Client: The target is Rpo3, a subunit of DNA-directed RNA polymerase from Candidatus Pacearchaeota. The site spans parts of its helices, strands and loops, and the binder is a nanobody.

Target sequence: MEIIEKTPENFIFRMEANYSLANAIRRSVDEVPVLAVDEVEIYKNDSALYDEFLAHRIGLVPLKTEKKMNNKTAVDLKLTKKGPCWVYSGDFKGSPKLVYDTIPLTLLEEGQEIELVATAKLGKGINHAKHSPGFIYYKDLFEVKSSKPEVEKIIKESKGLIKPEKRGSSWICDLRETEVDEITKLDKEAIKNSGEIIVFVESWGQIDAKDILIGAILALGENLTEFENAVK

Starting nanobody: QVQLVESGGGLVQAGDSLRLSCAASGRTFSIFGMGWFRQAPGKERERVASILLEGGVTDYADSVKGRFTISRDNAKRTLYLQMNTLKPEDTAVYYCAAITDSLRMYWGQGTQVTVSS

Folding the sequences together gives this model.
Amino acid sequence: MEIIEKTPENFIFRMEANYSLANAIRRSVDEVPVLAVDEVEIYKNDSALYDEFLAHRIGLVPLKTEKKMNNKTAVDLKLTKKGPCWVYSGDFKGSPKLVYDTIPLTLLEEGQEIELVATAKLGKGINHAKHSPGFIYYKDLFEVKSSKPEVEKIIKESKGLIKPEKRGSSWICDLRETEVDEITKLDKEAIKNSGEIIVFVESWGQIDAKDILIGAILALGENLTEFENAVK
Amino acid sequence: QVQLVESGGGLVQAGDSLRLSCAASGRTFSIFGMGWFRQAPGKERERVASILLEGGVTDYADSVKGRFTISRDNAKRTLYLQMNTLKPEDTAVYYCAAITDSLRMYWGQGTQVTVSS
């Protein structure tokens, strides 16, 4: 495994192609526990958005999940505001950190008020999308072999995630669709799969992208153990 | 998924105007709102302007109110930011953002705006 990018939002790495494993990990992303609002208690809502719609919207607000949290975690967010103004996710007060403080929730006109408490708990994206932490996808790395010098020029000028790598008479490349088309026009048989893939882990911000990957792998291992026990 | 591509940035002089564009691809009916954010060196990203797609309701940061106008062309699937009376403190990378009905944010790559004295 070779890391290409490692930020809180994106974890991008290169690996030997194992499509069965990559697909299994991708499908396990929504088994990672993520903090989200479970229940909203509304004391006052003078806004135009009625209680059930407001509660639903609040439920979708992404919250930071901390590593110390577990299935017994319950944390509160309080919202109190008086118009005229827009009410944003950043107007919540409480211990959970927000991913974004700029999400619009509802509009309060002059004299209108809102007062509510939201309670957040861990849950899984397989049960409700509000708990989904992000997503995983992948693409092939290509091997290019051609005697035509025009192909080598396209490779050296390519705009992929990795610098082209010379391996014997071949190049290992991350090619864009346009570059694939150009090379194929010059030499129809030049391009094949290298046996490697680039894997992308993208976070919605509730947990770091690398922790999504770790959590998905752990969830996959737990599911395999449960399956083995069931089939004996 | 939603892809966002910004354009129209550049170097201008104080008092000049500039118009940023953001081309969106993907399903527009799944997008709840769009906006412009900016980040100056050493500072946190801040919201500049936003627009809700249903009803066209806009909101602006106090620092740009009256000078900047956010608009959208639904036919071209393009978000605009008209920036008038530019000041050196408006210098930043400007990002286009879209928020889905599921309150998930997509971000563009950003375009540099530099305002010289």
């Amino acid at each position: 495994m070779e890391i290409i990018e490692k930020t809180p939002e994106n974890f991008i790495f290169r690996m030997e192609a194992n499509y069965s494993l990559a697909n299994a990990i991708r499908r396990s992303v929504d088994e990672v526990p993520v903090l989200a609002v479970d229940e909203v208690e509304i004391y006052k809502n003078d806004s135009a958005l009625y209680d059930e719609f407001l509660a639903h919207r609040i439920g979708l607000v992404p919250l930071k999940t901390e590593k110390k949290m577990n299935n017994k975690t319950a944390v509160d967010l309080k919202l109190t505001k008086k118009g005229p103004c827009w009410v944003y996710s950043g107007d919540f007060k409480g211990s959970p950190k927000l991913v974004y403080d700029t999400i619009p929730l509802t509009l309060l006109e002059e004299g209108q008020e809102i007062e509510l408490v939201a309670t957040a708990k861990l849950g899984k994206g397989i049960n409700h999308a509000k708990h989904s932490p992000g997503f995983i996808y992948y693409k092939d790395l290509f091997e290019v072999k051609s005697s035509k010098p025009e192909v080598e020029k396209i490779i050296k000028e390519s705009k992929g995630l990795i610098k082209p790598e010379k391996r014997g008479s071949s190049w290992i490349c991350d090619l864009r669709e346009t570059e694939v088309d150009e090379i194929t026009k010059l030499d129809k048989e030049a391009i094949k799969n290298s046996g490697e893939i680039i894997v992308f882990v993208e976070s919605w911000g509730q947990i770091d992208a690398k922790d999504i990957l770790i959590g998905a792998i752990l969830a996959l291992g737990e599911n395999l153990t449960e399956f083995e026990n069931a089939v004996k | 998924q939603v892809q966002l591509v910004e354009s129209g940035g550049g170097l201008v002089q104080a008092g000049d105007s500039l118009r940023l564009s953001c081309a969106a691809s993907g399903r527009t009916f799944s997008i709840f709102g769009m906006g412009w954010f900016r980040q100056a060196p050493g500072k946190e990203r801040e919201r500049v302007a936003s627009i809700l797609l249903e009803g066209g309701v806009t909101d602006y940061a106090d620092s740009v109110k009256g000078r900047f106008t956010i608009s959208r062309d639904n036919a071209k699937r393009t978000l605009y930011l008209q920036m008038n009376t530019l000041k050196p403190e408006d210098t930043a990378v400007y990002y286009c953002a879209a928020i889905t009905d599921s309150l998930r944010m997509y971000w563009g790559q950003g375009t540099q705006v530099t305002v010289s004295s």

Consultant: All the structures and binding outcomes we discuss are computed, not measured. Residues are numbered sequentially along each chain, not by an antibody scheme.

Client: The first candidate introduces L52A and R104E into the nanobody. What happens to binding?

Consultant: Predicted binding decreases sharply, so the starting design remains the running best. There, Leu52 in CDR2 rests against target Trp86 and Pro104. Arg104 in CDR3 hydrogen-bonds to the target backbone at Leu60 and Lys130 and lies against Trp204. The candidate has no reliable placement. Alanine shortens the reach and glutamate cannot donate those hydrogen bonds, so either swap could be responsible.

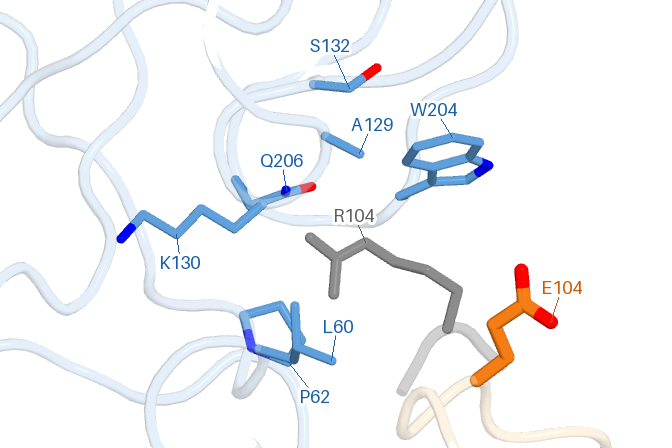
R104E near target Leu60, Lys130 and Trp204, with the old side chain gray, the new one orange and target residues blue. These views use one predicted model apiece and draw its polar contacts as dashes; only those that persist from model to model count as bonds in the text.

Client: True or false: L103D with Y106F strengthens binding.

Consultant: False; predicted binding gets much weaker, and both are dropped. In CDR3, Leu103 nestles among target Arg57, Leu60, Val61 and Ile103, while binder Tyr106 meets target Trp204. The new contacts are too uncertain to describe. Putting a charged aspartate into that largely oily patch is probably costly, though the swaps aren't separated.

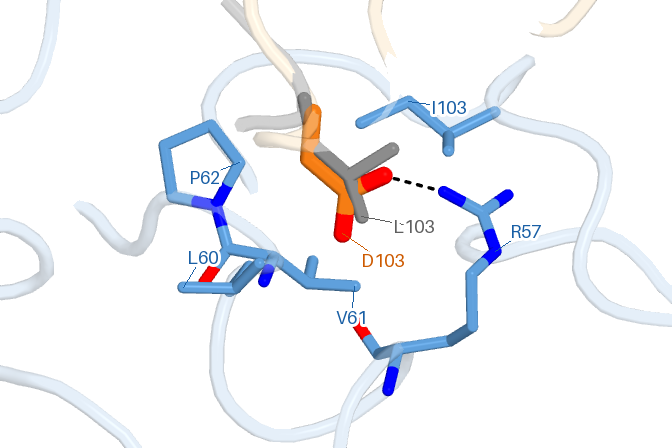
L103D beside target Arg57, Leu60, Val61 and Ile103.

Client: Evaluate the effect of V57F and R104L on affinity.

Consultant: Predicted affinity falls steeply, and the running best stands. Val57 in CDR2 touches target Trp86, where phenylalanine may be too bulky. Leucine at binder position 104 lacks arginine's hydrogen-bonding tip. Both explanations are inferences, since no convincing complex emerges.

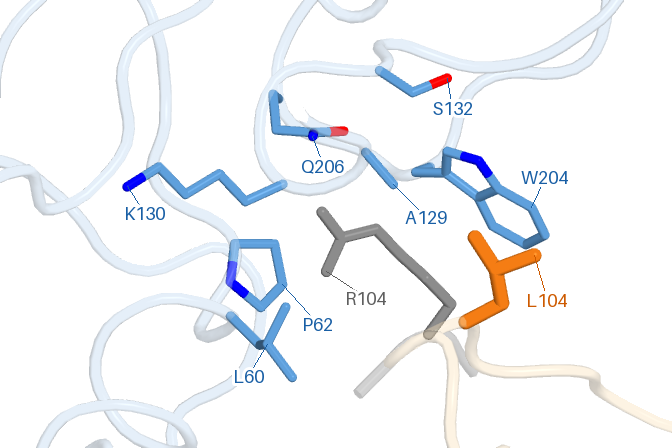
R104L laid onto the earlier pose, near target Leu60, Lys130 and Trp204.

Client: Suppose I introduce M105Y and Y106L. What happens?

Consultant: Predicted binding increases, and this becomes the running best. In CDR3, Tyr105 keeps methionine's contact with target Tyr100 and adds a hydrogen bond to target Thr102. Binder Leu106 sits against target Trp204 as tyrosine did, and binder Arg104 now also touches target Pro62. The added hydrogen bond plausibly helps, but neither swap can take sole credit.

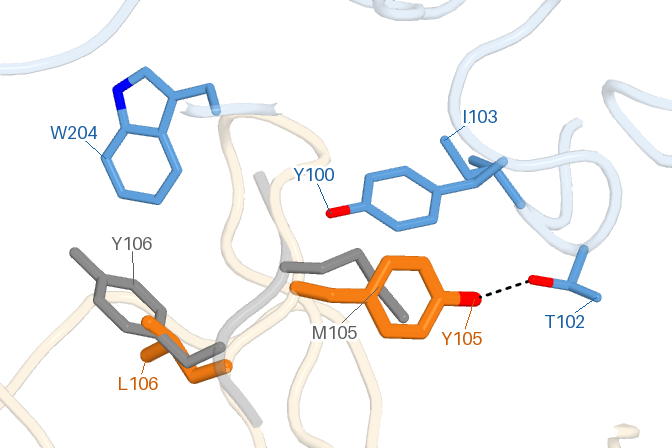
M105Y and Y106L with target Tyr100, Thr102 and Trp204.

Client: True or false: adding D59Y and R104G tightens binding.

Consultant: False; modelled binding is far weaker, so neither is kept. In the running best, Asp59 in CDR2 touches target Trp86 and hydrogen-bonds to target Tyr88. Binder Arg104 bonds to the target's Leu60 backbone and leans on its Pro62 and Trp204. The candidate cannot be placed with confidence. Glycine removes that side chain and may loosen the loop, while tyrosine may not fit aspartate's space.

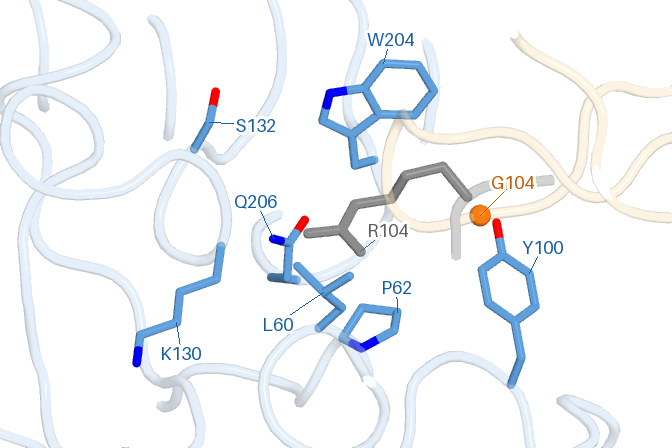
R104G laid onto the earlier pose, near target Leu60, Pro62 and Trp204.

Client: How do F32W and L52I affect affinity?

Consultant: Predicted affinity decreases, and the running best is unchanged. In CDR1, Trp32 meets target Arg57 and Pro104, just as phenylalanine does. Binder Ile52 keeps the contact with target Trp86 and also reaches Pro104. The contacts don't explain this loss.

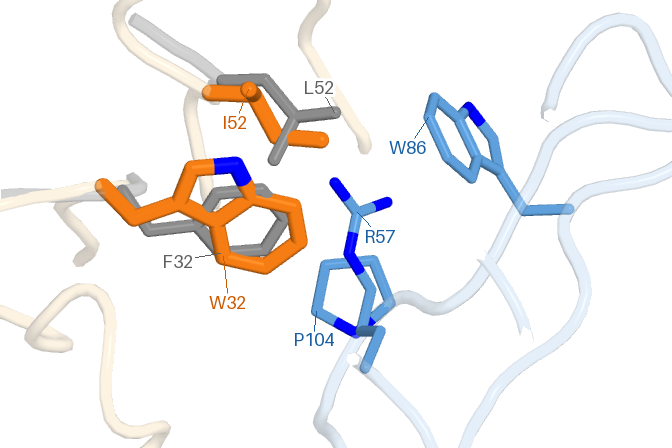
F32W and L52I with target Arg57, Trp86 and Pro104.

Client: What happens to binding with F32Y and D101N?

Consultant: It is predicted to increase, so both join M105Y and Y106L in the running best. Binder Tyr32 keeps the ring against target Arg57 and Pro104, and adds hydrogen bonds to Arg57 and the Pro104 backbone. In CDR3, position 101 only grazes target Leu60, as either aspartate or asparagine. The new hydroxyl is an appealing explanation, but removing a negative charge may matter too.

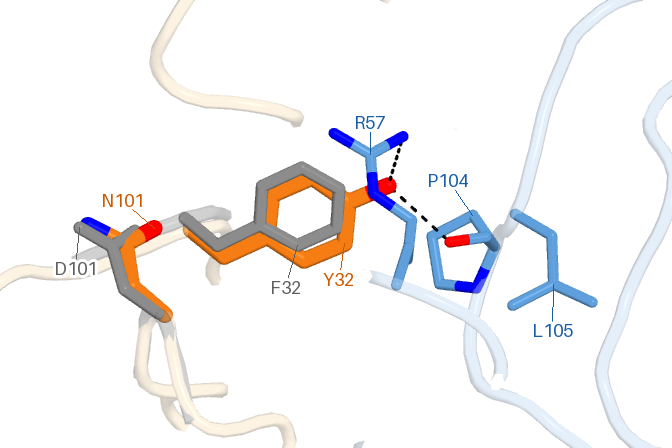
F32Y and D101N with target Arg57, Pro104 and Leu105.

Client: True or false: R104S with Y105T improves binding.

Consultant: False; predicted binding gets much weaker, and the pair is discarded. The nanobody adopts a different pose. Its Ser104 makes no consistent contact, and its Thr105 touches target Leu224 and Glu228, whereas the tyrosine meets target Tyr100, Thr102 and Ile103. These short side chains probably cannot hold CDR3 in its former place.

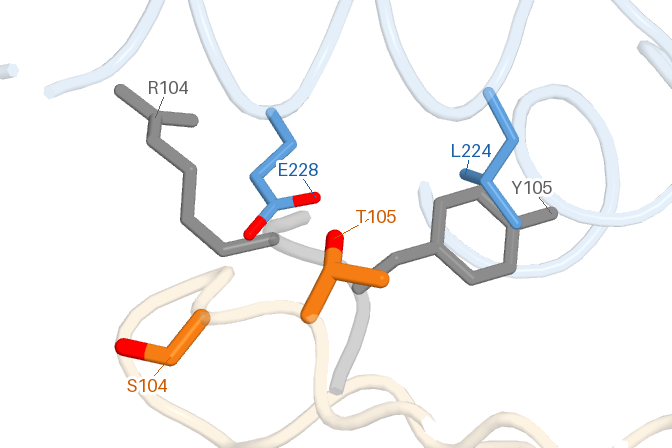
Y105T and R104S, with the old binder laid onto the new pose near target Leu224 and Glu228.

Client: Evaluate Y32R together with R104G.

Consultant: Expected affinity drops greatly, so the running best holds. No trustworthy arrangement is found. The swaps remove the ring and hydroxyl that engage target Arg57 and Pro104, along with the side chain that bonds to the target's Leu60 and Lys130 backbone. An arginine at binder position 32 might also repel target Arg57.

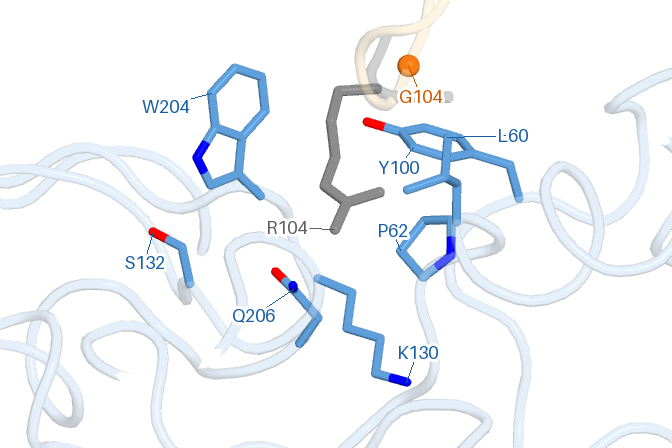
R104G near target Leu60, Lys130 and Trp204.

Client: Say I introduce N101L and Y105F. What happens?

Consultant: Predicted binding decreases, and neither carries forward. Binder Leu101 only brushes target Leu60, like asparagine. Binder Phe105 still lies against target Tyr100 and Ile103 but has no hydroxyl to bond to Thr102. Framework Phe37 also loses touch with that threonine. This suggests the hydroxyl is useful, although the accompanying swap prevents a clean comparison.

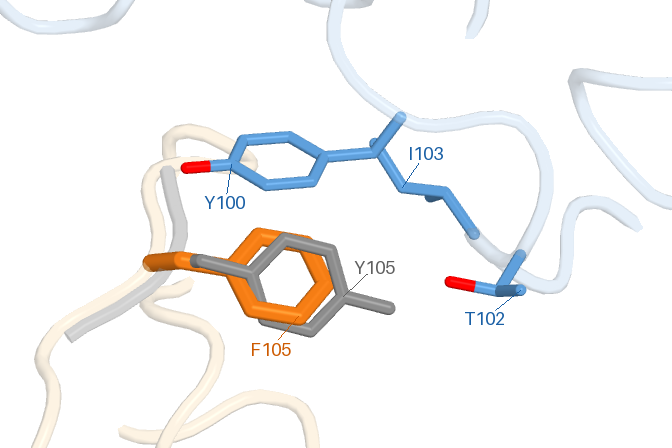
Y105F with target Tyr100, Thr102 and Ile103.

Client: True or false: D59Y plus I99V strengthens binding.

Consultant: False; computed binding is far weaker, and both are set aside. Binder Asp59 hydrogen-bonds to target Tyr88, while Ile99 in CDR3 hardly reaches target Pro104. The candidate yields no dependable pose. Tyrosine could disrupt that bond or crowd the target's strand, and valine could alter how CDR3 is supported.

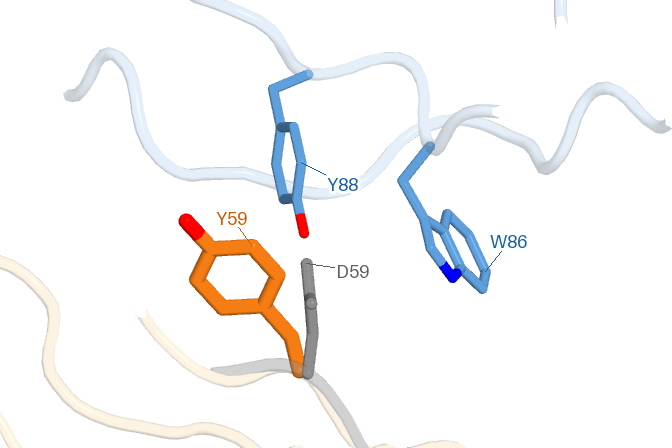
D59Y laid onto the earlier pose, beside target Trp86 and Tyr88.

Client: What is the effect of R104K and Y105M on affinity?

Consultant: Predicted affinity decreases greatly, leaving the running best in place. Binder Lys104 still touches target Trp204 but loses the backbone hydrogen bonds. Binder Met105 retains only target Tyr100, and framework Arg47 parts from target Thr102. Positive charge alone may not replace arginine's broad, hydrogen-donating tip, though losing the tyrosine could also account for the drop.

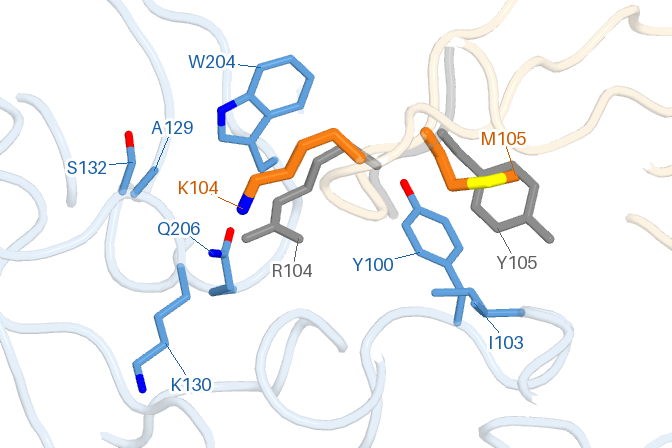
R104K and Y105M with target Tyr100, Ile103, Lys130 and Trp204.

Client: And if I introduce S102Y and Y105V?

Consultant: Predicted binding falls sharply, so neither stays. In CDR3, Tyr102 settles against target Leu60 and Ala129, where serine merely skims Leu60. But binder Val105 keeps only target Tyr100. Binder Phe37 and Arg47 lose target Thr102, and binder Val57 loses target Trp86. The local gain seems outweighed by losses across the interface.

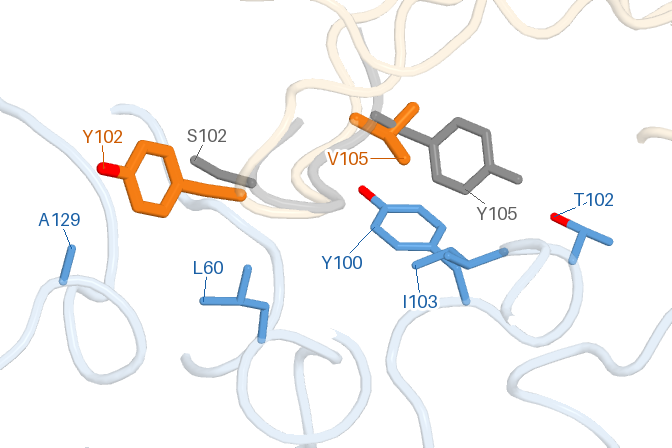
Y105V and S102Y with target Leu60, Tyr100, Thr102 and Ala129.

Client: True or false: L103Y with R104Y strengthens binding.

Consultant: False; predicted binding gets far weaker, and the swaps are dropped. The candidate's position on the target is unresolved. Tyrosine may be too large for leucine's niche by target Leu60, Val61 and Ile103, and is unlikely to reproduce arginine's bonds to the target backbone.

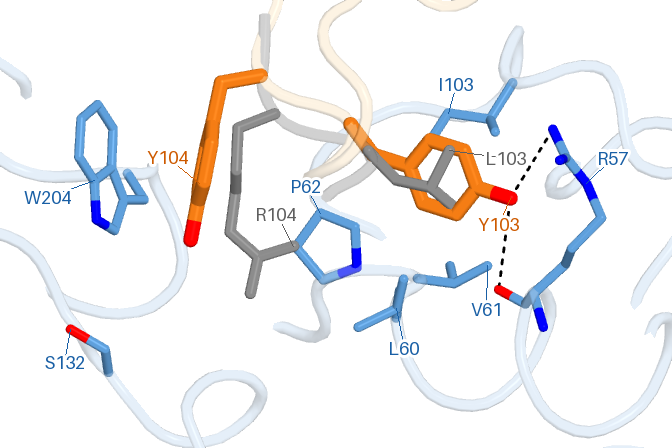
L103Y and R104Y with target Arg57, Leu60, Val61, Ile103 and Trp204.

Client: Which design is best overall?

Consultant: The one carrying F32Y, D101N, M105Y and Y106L. It is predicted to bind far better than the start, with a confidently modelled interface.

Final nanobody: QVQLVESGGGLVQAGDSLRLSCAASGRTFSIYGMGWFRQAPGKERERVASILLEGGVTDYADSVKGRFTISRDNAKRTLYLQMNTLKPEDTAVYYCAAITNSLRYLWGQGTQVTVSS

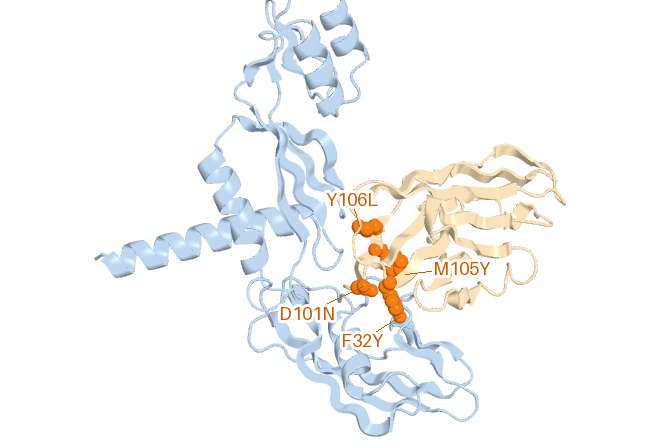
The final complex, with the target pale blue, the binder pale orange and side chains that differ from the start as orange spheres.

Client: What does this target want from a binder?

Consultant: The predictions favor an interface centered on CDR3. Binder position 103 suits a hydrophobic leucine, against target Leu60, Val61 and Ile103. Position 104 suits arginine, bonding to the target's Leu60 and Lys130 backbone. Position 105 suits tyrosine, which meets target Tyr100 and bonds to Thr102, while leucine at 106 is enough to contact target Trp204.

Outside that loop, they favor binder Tyr32, whose ring and hydroxyl engage target Arg57 and Pro104. They also favor keeping CDR2 as it is, with Leu52 and Val57 against target Trp86, and its Asp59 bonded to target Tyr88.

They disfavor replacing binder Arg104: every candidate that does so fares far worse, even with lysine. They also disfavor charge or extra bulk at binder position 103, giving up either Tyr32 or Tyr105, and tyrosine at 59. Since the swaps all come in pairs, each single-position preference remains an inference.